# Reading a minibinder for At1g64105, one mutation at a time

The target is At1g64105, from Brassicaceae.

Target sequence: MQAEEIICRVSDEEIIENYLRPKINGETSSIPRYVVELAEELYTVEPWLLPRQTAPILNPGEWFYFGKRNRKYSNLEGVHCEGSWILEDGCIAVLSKETGEEIGGTTRFRYYYRNKGDKESRLKMSNWFMREYRLYYKSRRVFNGRQVFCIITCNDEHFIE

Starting binder sequence: MTFVELVDGAMQSVQDAIELVDRMLVKLSSSSKLAKKLEEIKKKLDAIDEELEEIKNEYIKSQ

Predicted structure:
Amino acid sequence: MQAEEIICRVSDEEIIENYLRPKINGETSSIPRYVVELAEELYTVEPWLLPRQTAPILNPGEWFYFGKRNRKYSNLEGVHCEGSWILEDGCIAVLSKETGEEIGGTTRFRYYYRNKGDKESRLKMSNWFMREYRLYYKSRRVFNGRQVFCIITCNDEHFIE
Amino acid sequence: MTFVELVDGAMQSVQDAIELVDRMLVKLSSSSKLAKKLEEIKKKLDAIDEELEEIKNEYIKSQ
């Protein structure tokens, strides 16, 4: 039995400093091609329908995305189901090793769903997870805007290459 | 804190509340009376978030 989560080969600090901050600052020429650039559809499209890119730096069943936080509440109707990303773990601060400052936060969600037409049932857990990263304003625990970086994972062997 | 930072902080609090309401909803049948009340609360929270963003955008335009 696996005792721990799959460990990302890119650190939390690297995600914020090397991917998210440049994206927020408009420095997009450095973004690797294996990061899929989305907007709100990251949250509104069923995760198994999202475009996926792979690369040697990514673990099997792991995909990197930019997205934008959806302003609307999370129970949006998808193509095949009603679904939502539901908080599993609260936000954990990401620290700069150089300064010790809290530079951003990371939060874990699980996708829950039910089939269209089955409105009487509870949402069911899926095997799809999201680890969301957001940038803080300097020296504050307030997120800077709606731009996010997300790692989506799936444990289903059908999607693991 | 700047005005924009304060607005973003308020929006963050509203979004945090929405996320907790969603956790409450997964524990309930969608047809239950409590689930329906929570969905109404979510709609109000979403409207507040939208109004805060409008205030932020108006402030930025005026600068």
């Amino acid at each position: 039995m696996q005792a721990e989560e799959i460990i990302c080969r890119v650190s939390d600090e690297e995600i914020i400093e090397n991917y998210l901050r440049p994206k927020i600052n408009g420095e997009t020429s450095s973004i690797p091609r294996y990061v899929v650039e989305l907007a709100e559809e990251l949250y509104t499209v069923e995760p198994w329908l999202l475009p996926r890119q792979t690369a040697p730096i990514l673990n099997p069943g792991e995909w990197f995305y930019f997205g934008k936080r959806n302003r609307k509440y999370s129970n949006l109707e998808g193509v095949h189901c009603e679904g939502s990303w539901i908080l599993e773990d609260g936000c954990i601060a990401v620290l700069s090793k150089e300064t010790g400052e809290e530079i951003g936060g990371t939060t874990r969600f699980r996708y829950y769903y039910r089939n269209k037409g089955d409105k009487e049932s509870r949402l069911k857990m899926s095997n799809w997870f999201m680890r969301e990263y957001r940038l803080y304003y300097k020296s504050r625990r307030v997120f800077n805007g709606r731009q996010v970086f997300c790692i989506i994972t799936c444990n289903d062997e059908h999607f693991i290459e | 804190m700047t005005f924009v930072e304060l607005v973003d902080g308020a929006m963050q609090s509203v979004q945090d509340a929405i996320e907790l309401v969603d956790r409450m909803l997964v524990k309930l049948s969608s047809s239950s009376k409590l689930a329906k009340k929570l969905e109404e609360i979510k709609k109000k929270l979403d409207a507040i978030d939208e109004e805060l963003e409008e205030i932020k955008n108006e402030y930025i335009k005026s600068q």

Every structure and outcome here is a computed prediction, and none has been measured in the laboratory.

## 1. Positions 8 and 39

What happens if we change the binder's aspartate 8 to threonine and glutamate 39 to glutamine? Computed binding goes down against the reference, the best design so far, which for now is the start. Asp8, on helix 1, hydrogen-bonds to and rests against target Tyr137, while Glu39, on helix 2, hydrogen-bonds to target Asn75. The variant cannot be placed reliably, and neither mutation can be blamed alone.

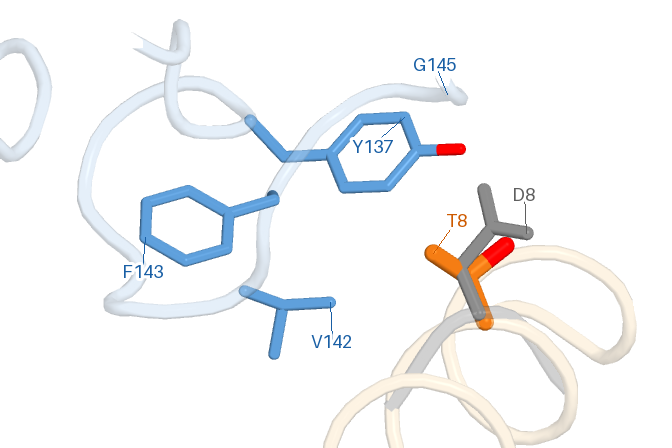
Aspartate 8 (gray) to threonine (orange), overlaid on the reference pose, with target Tyr137, Val142 and Phe143 in blue. Here and below, any dashes link polar atoms that lie close in one sampled model; only those that persist from model to model count as bonds in the text.

## 2. Positions 28 and 43

How about leucine 28 to tyrosine with lysine 43 to phenylalanine? The calculation disfavors the pair. Leu28, in the binder's loop, only grazes target Arg122, and Lys43, on helix 2, has no consistent partner on the target. With the variant's placement uncertain, the contacts do not explain the drop.

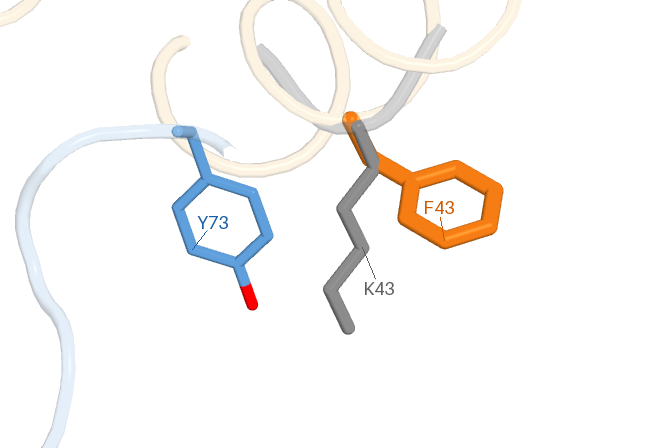
Lysine 43 to phenylalanine, overlaid on the reference pose, with target Tyr73.

## 3. Position 12

What does glutamine 12 to isoleucine do? Computed binding goes down. Gln12, on helix 1, lies against target Phe143 and hydrogen-bonds to its backbone. An isoleucine side chain cannot make that bond, a plausible reason for the loss, although the variant has no dependable pose to inspect.

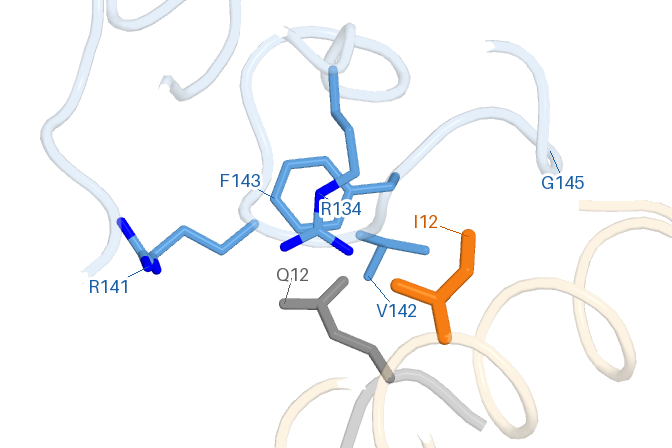
Glutamine 12 to isoleucine, with target Arg141, Val142 and Phe143.

## 4. Position 23

And arginine 23 to valine? Computed binding goes up sharply, and this variant becomes the reference. Arg23, on helix 1, touches target Leu87 and hydrogen-bonds to its backbone; valine keeps only the packing. A compact nonpolar group probably suits this hydrophobic spot better than a long, charged one that is costly to take out of water.

Elsewhere, binder Lys42 gains a hydrogen bond to target Ser74, while binder Met1 and Asp22 lose their packing against target Val142 and Ile86, respectively.

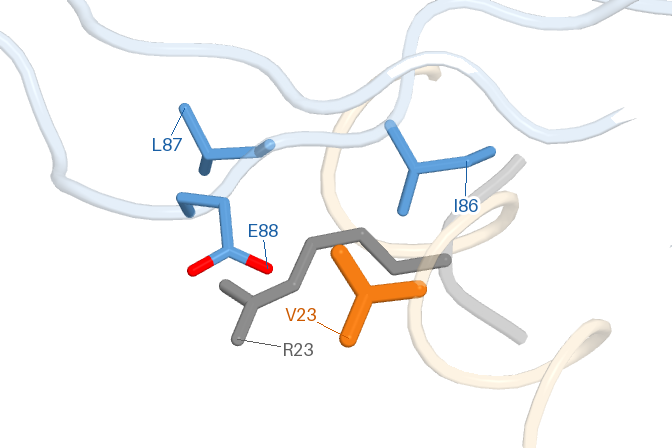
Arginine 23 to valine, with target Ile86, Leu87 and Glu88.

## 5. Position 5

Which way does glutamate 5 to tyrosine go? It is disfavored by the calculation. Glu5, early in helix 1, leans on target Tyr137 and forms a salt bridge with target Arg140. Tyrosine touches both, and target Val142 too, but the added surface apparently does not repay the lost charge pair. Binder Asp22 also trades its hydrogen bond to target Ser74 for packing against Ile86, and binder Glu53 loses its salt bridge to target Arg71.

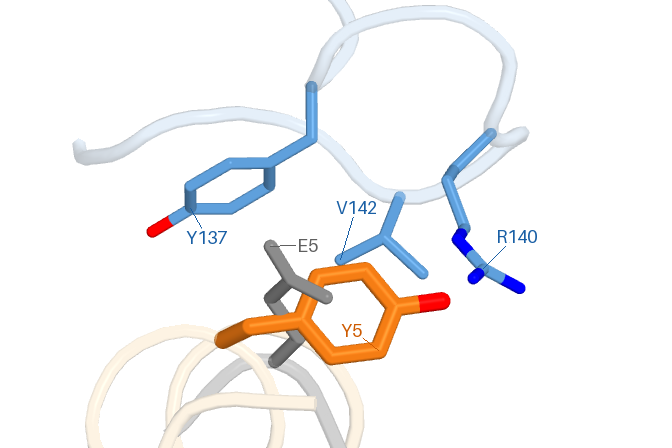
Glutamate 5 to tyrosine, with target Tyr137, Arg140 and Val142.

## 6. Positions 12 and 23

What would you expect from glutamine 12 to valine with valine 23 to phenylalanine? Computed binding goes down steeply. In the reference, Gln12 hydrogen-bonds to the target backbone at Arg141 and Phe143, and Val23 sits against target Leu87. Valine cannot supply those bonds and phenylalanine is much bulkier than what it replaces, but this step gives no trustworthy pose and does not separate the two effects.

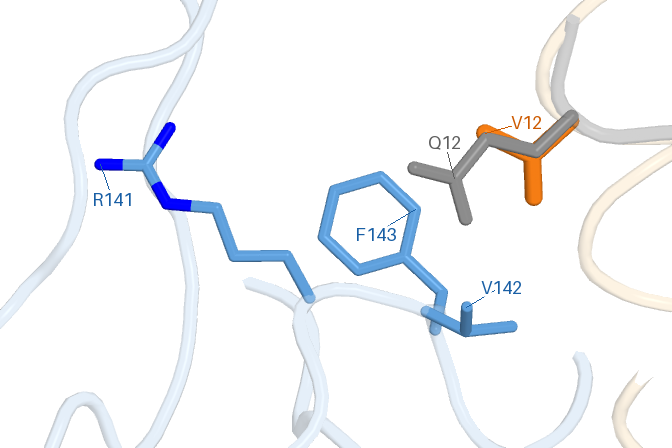
Glutamine 12 to valine, overlaid on the reference pose, with target Arg141, Val142 and Phe143.

## 7. Positions 8 and 28

How do aspartate 8 to serine and leucine 28 to glutamate fare together? The calculation disfavors them. Ser8 only brushes target Tyr137, Val142 and Phe143, giving up aspartate's hydrogen bond to the tyrosine, and binder Gln12 loses its bond to the Phe143 backbone. Position 28 skims target Arg122 either way. The contacts point toward position 8, though that mutation is not tested alone.

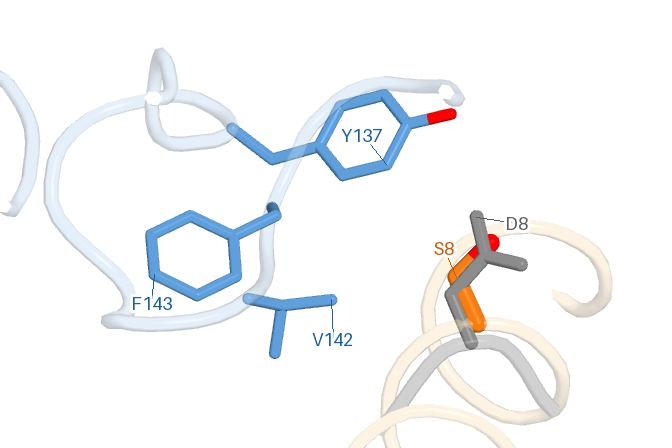
Aspartate 8 to serine, with target Tyr137, Val142 and Phe143.

## 8. Position 12

What about glutamine 12 to valine by itself? Computed binding goes down by a wide margin, and no reliable pose emerges. This mutation is therefore enough for a large loss without the phenylalanine of step 6. Like isoleucine, valine is branched and nonpolar, so the likely cost is the hydrogen bonding to the target backbone at Arg141 and Phe143.

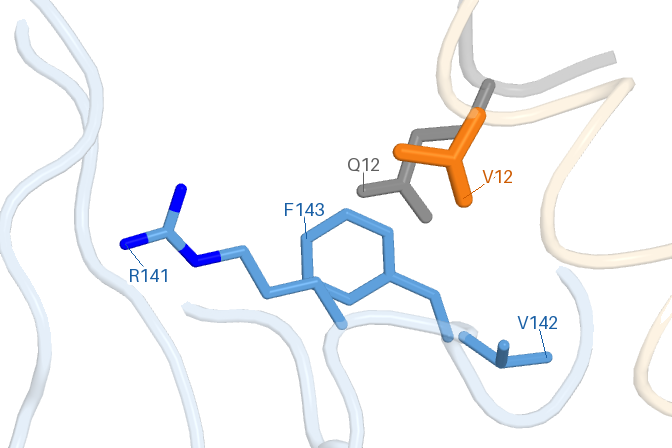
Glutamine 12 to valine, with target Arg141, Val142 and Phe143.

## 9. Position 4

Where does valine 4 to tyrosine take us? Computed binding goes down. Val4, near the start of helix 1, just reaches target Tyr137, whereas tyrosine finds no lasting contact. Binder Gln12 gains a hydrogen bond to target Arg134 but loses the one to the Phe143 backbone, and binder Glu50 comes against target Arg71. The cost may be indirect, through the disturbance at Gln12.

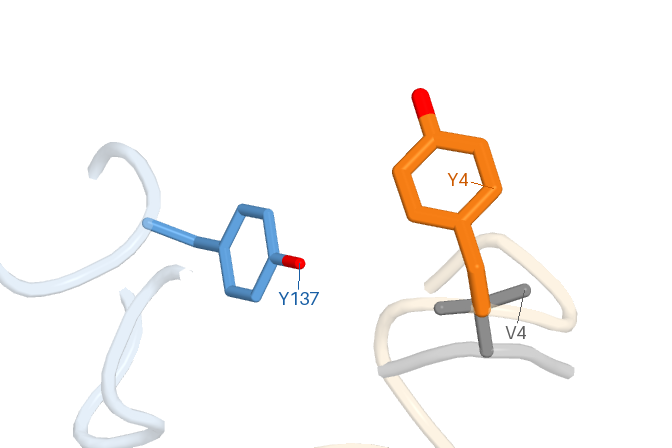
Valine 4 to tyrosine, with target Tyr137.

## 10. Positions 22 and 26

Suppose we combine aspartate 22 to tyrosine and valine 26 to tryptophan: what then? The pair is strongly disfavored by the calculation. Late in helix 1, Asp22 hydrogen-bonds to target Ser74, and Val26 nestles against target Ile86 and Tyr112. Two large rings may overfill this region, but the variant's position is too uncertain to confirm that or single out either mutation.

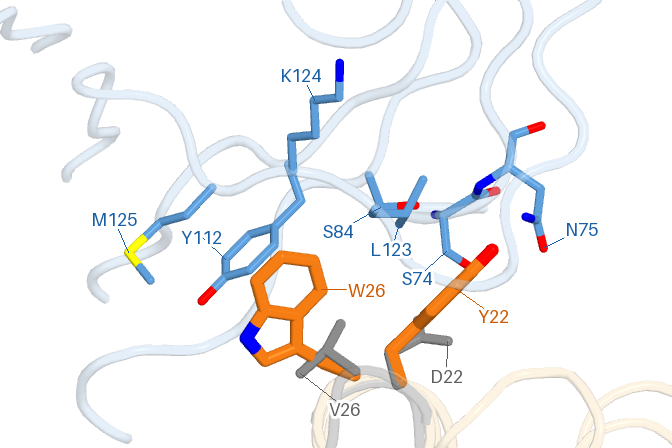
Valine 26 to tryptophan and aspartate 22 to tyrosine, overlaid on the reference pose, with target Ser74, Tyr112 and Leu123.

## 11. Positions 8 and 12

What follows from aspartate 8 to valine plus glutamine 12 to valine? Computed binding goes far down, leaving no credible placement. The binder gives up the polar groups that bond to target Tyr137 and to the backbone of Arg141 and Phe143. Since Val12 alone causes a large drop, we learn little about Val8.

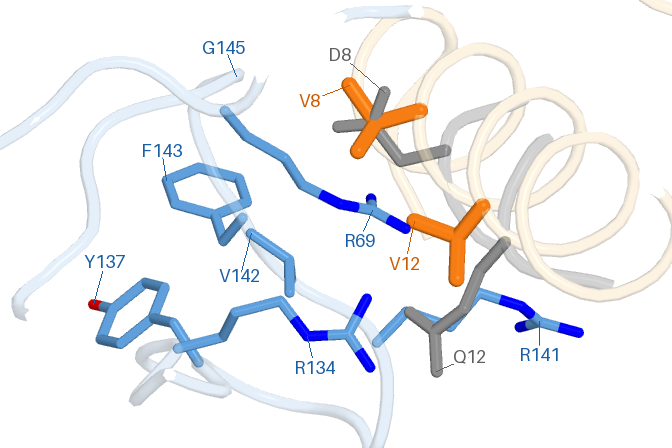
Glutamine 12 to valine and aspartate 8 to valine, with target Tyr137, Arg141 and Phe143.

## 12. Position 49

How does aspartate 49 to leucine compare? The calculation disfavors it. Asp49, on helix 2, forms a salt bridge with target Arg71. Leucine still lies against that arginine but cannot pair with its charge, which suggests that charge is worth more here than nonpolar contact.

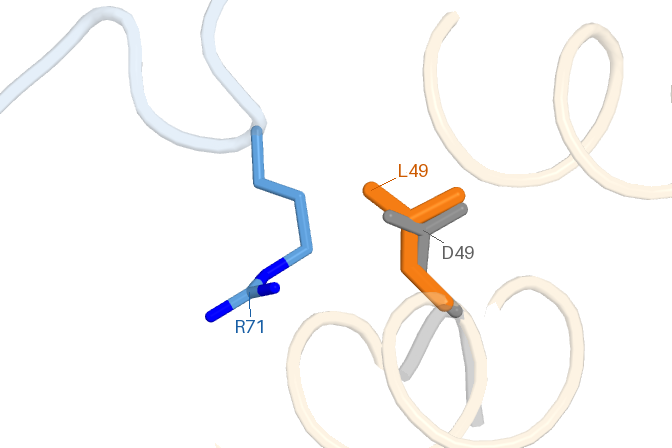
Aspartate 49 to leucine, with target Arg71.

## 13. Position 16

What is your guess for aspartate 16 to tyrosine? Computed binding goes up, and Tyr16 joins Val23 in the reference. Asp16, midway along helix 1, makes no sustained contact, whereas the tyrosine reaches target Leu87. The gain plausibly comes from covering more of that leucine without sacrificing an existing interaction.

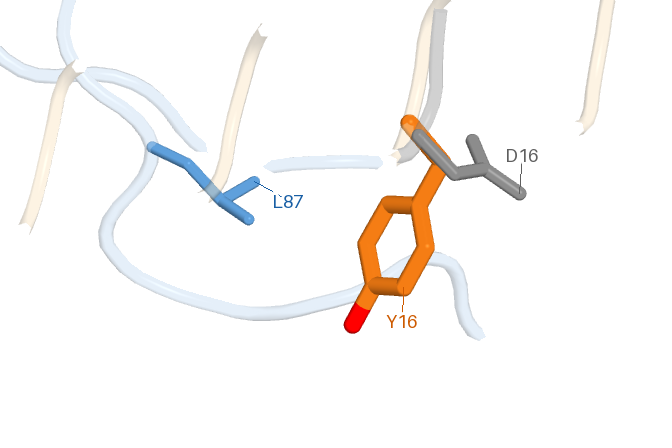
Aspartate 16 to tyrosine, with target Leu87.

## 14. Positions 8 and 49

And aspartate 8 to glutamate alongside aspartate 49 to leucine? This step is disfavored by the calculation. Glu8 keeps the charge and the packing against target Tyr137 but loses the hydrogen bond, perhaps because it is one carbon longer. Leu49 rests on target Arg71, which Asp49 only grazes in this reference. Leucine was already disfavored alone, so the glutamate's share is unclear.

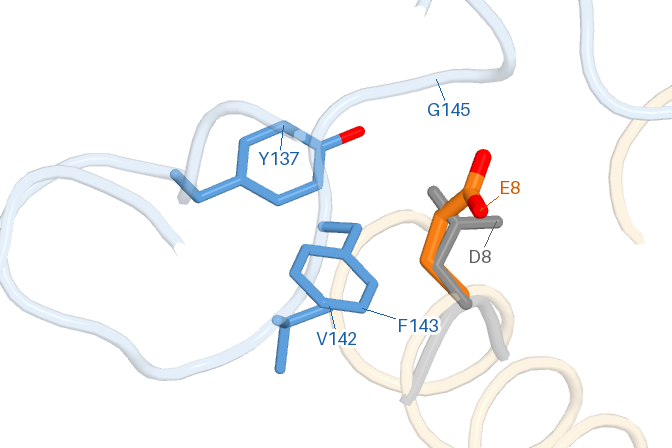
Aspartate 8 to glutamate, with target Tyr137, Val142 and Phe143.

## 15. Position 1

What comes of methionine 1 to tryptophan? Computed binding stays about level, so the reference keeps methionine. At the binder's tip, Met1 lies against target Arg140, and tryptophan adds contact with target Val142. The chain end may be too mobile for that extra contact to matter.

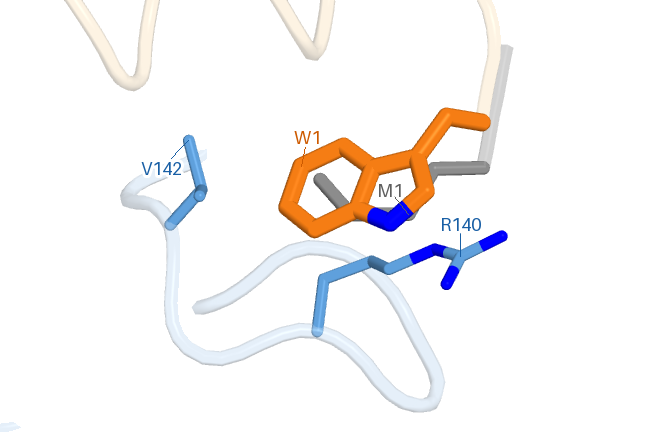
Methionine 1 to tryptophan, with target Arg140 and Val142.

## 16. Positions 29 and 30

How do serine 29 to tyrosine and serine 30 to proline turn out? The calculation favors them, and both enter the reference. In the binder's loop, Tyr29 settles against target Arg122, which serine scarcely reaches. Pro30 exchanges serine's hydrogen bond to the backbone of target Glu120 for packing against Glu120 and Ser121. Aromatic rings pair well with arginine, and proline can stiffen a loop, so either or both may contribute.

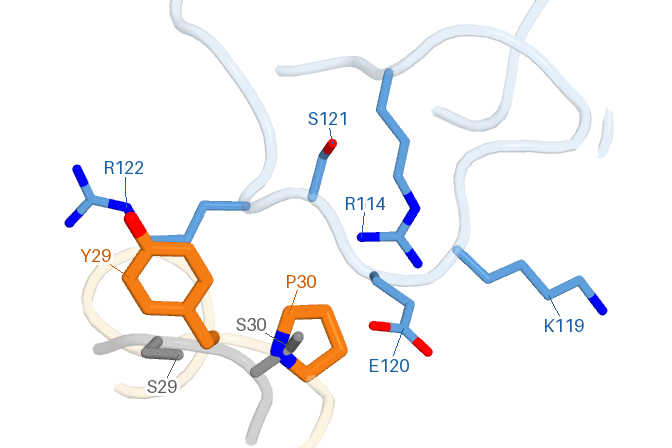
Serine 30 to proline and serine 29 to tyrosine, with target Glu120, Ser121 and Arg122.

## 17. Position 27

What does lysine 27 to arginine bring? Computed binding is essentially unchanged, and the reference stands. At the end of helix 1, either side chain makes only glancing contact with target Arg122, so exchanging one positive charge for another seems to matter little.

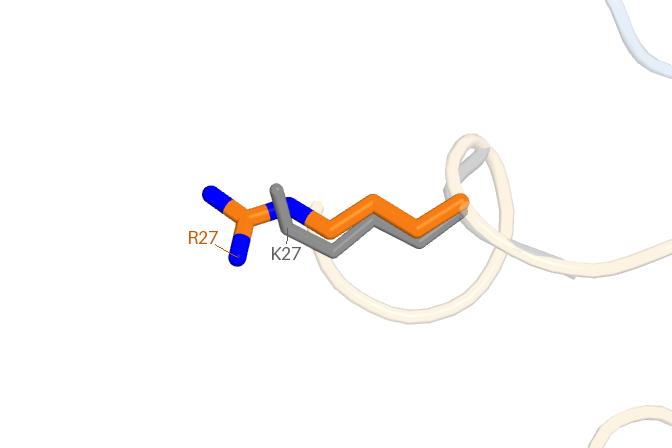
Lysine 27 to arginine, with no target residue near enough to draw.

## 18. Positions 12 and 30

What if we change glutamine 12 to aspartate and proline 30 to serine? Computed binding goes down, and neither mutation is kept. Asp12 retains the packing and backbone bond at target Phe143 but loses the bond to the Arg141 backbone. Ser30 hydrogen-bonds to the backbone of target Lys119 in place of proline's packing against Glu120 and Ser121. Binder Gln15 also gains a hydrogen bond to target Arg69, while binder Glu53 stops packing against target Arg71. Either mutation could account for the decline.

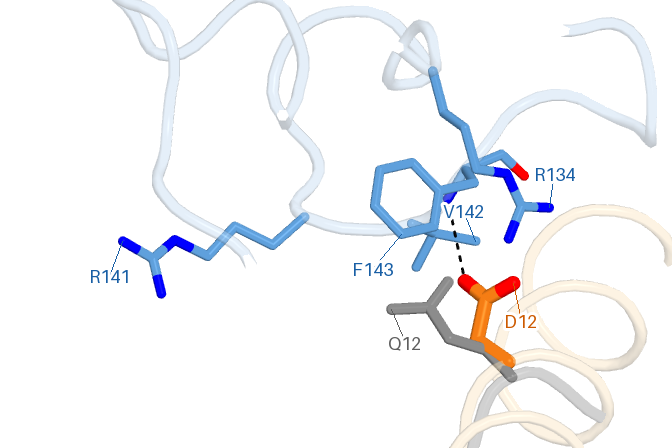
Glutamine 12 to aspartate, with target Arg134, Arg141 and Phe143.

## The resulting design

Which variant ranks highest overall? It is the one from step 16, with predicted binding far above the start and a confidently modelled interface. It carries aspartate 16 to tyrosine, arginine 23 to valine, serine 29 to tyrosine and serine 30 to proline.

Final binder sequence: MTFVELVDGAMQSVQYAIELVDVMLVKLYPSSKLAKKLEEIKKKLDAIDEELEEIKNEYIKSQ

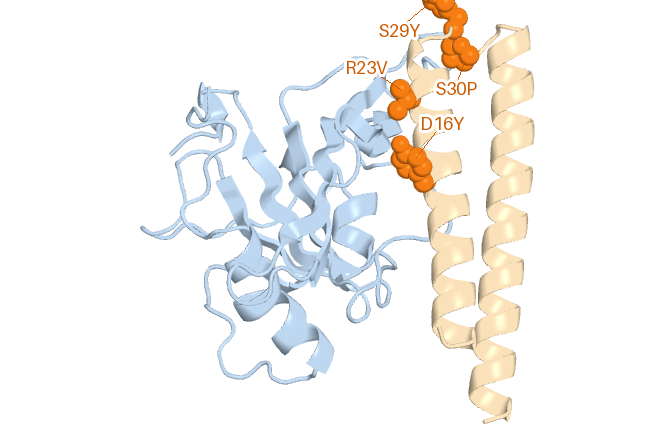
The whole final complex, with the target pale blue, the binder pale orange and the side chains that differ from the start as orange spheres.

## What does this target want from a binder?

Early in helix 1, the predictions favor precise polar contacts. Binder Gln12 is the clearest case, bonding to the target backbone at Arg141 and Phe143. Binder Glu5 pairs with target Arg140, and binder Asp8 bonds to target Tyr137, though Asp8 is only ever changed alongside another residue. Farther along, binder Glu19, never varied, meets target Arg69 and Phe109.

Around target Ile86 and Leu87, they favor uncharged packing, above all from valine at binder position 23. Binder Val26 extends that patch to target Tyr112 and Leu123. Tyrosine is favored at position 16, although its contact with Leu87 is not among the steady ones in the final model.

In the binder's loop, Tyr29 and Pro30 are favored as a pair against target Glu120 to Arg122. On helix 2, the acidic Asp49 and Glu53 match target Arg71.

The predictions argue against branched nonpolar residues at position 12, large rings at 22 and 26 together, and trading the salt bridges at 5 or 49 for packing. Added bulk is no benefit in itself: it is neutral at position 1 and disfavored at position 4.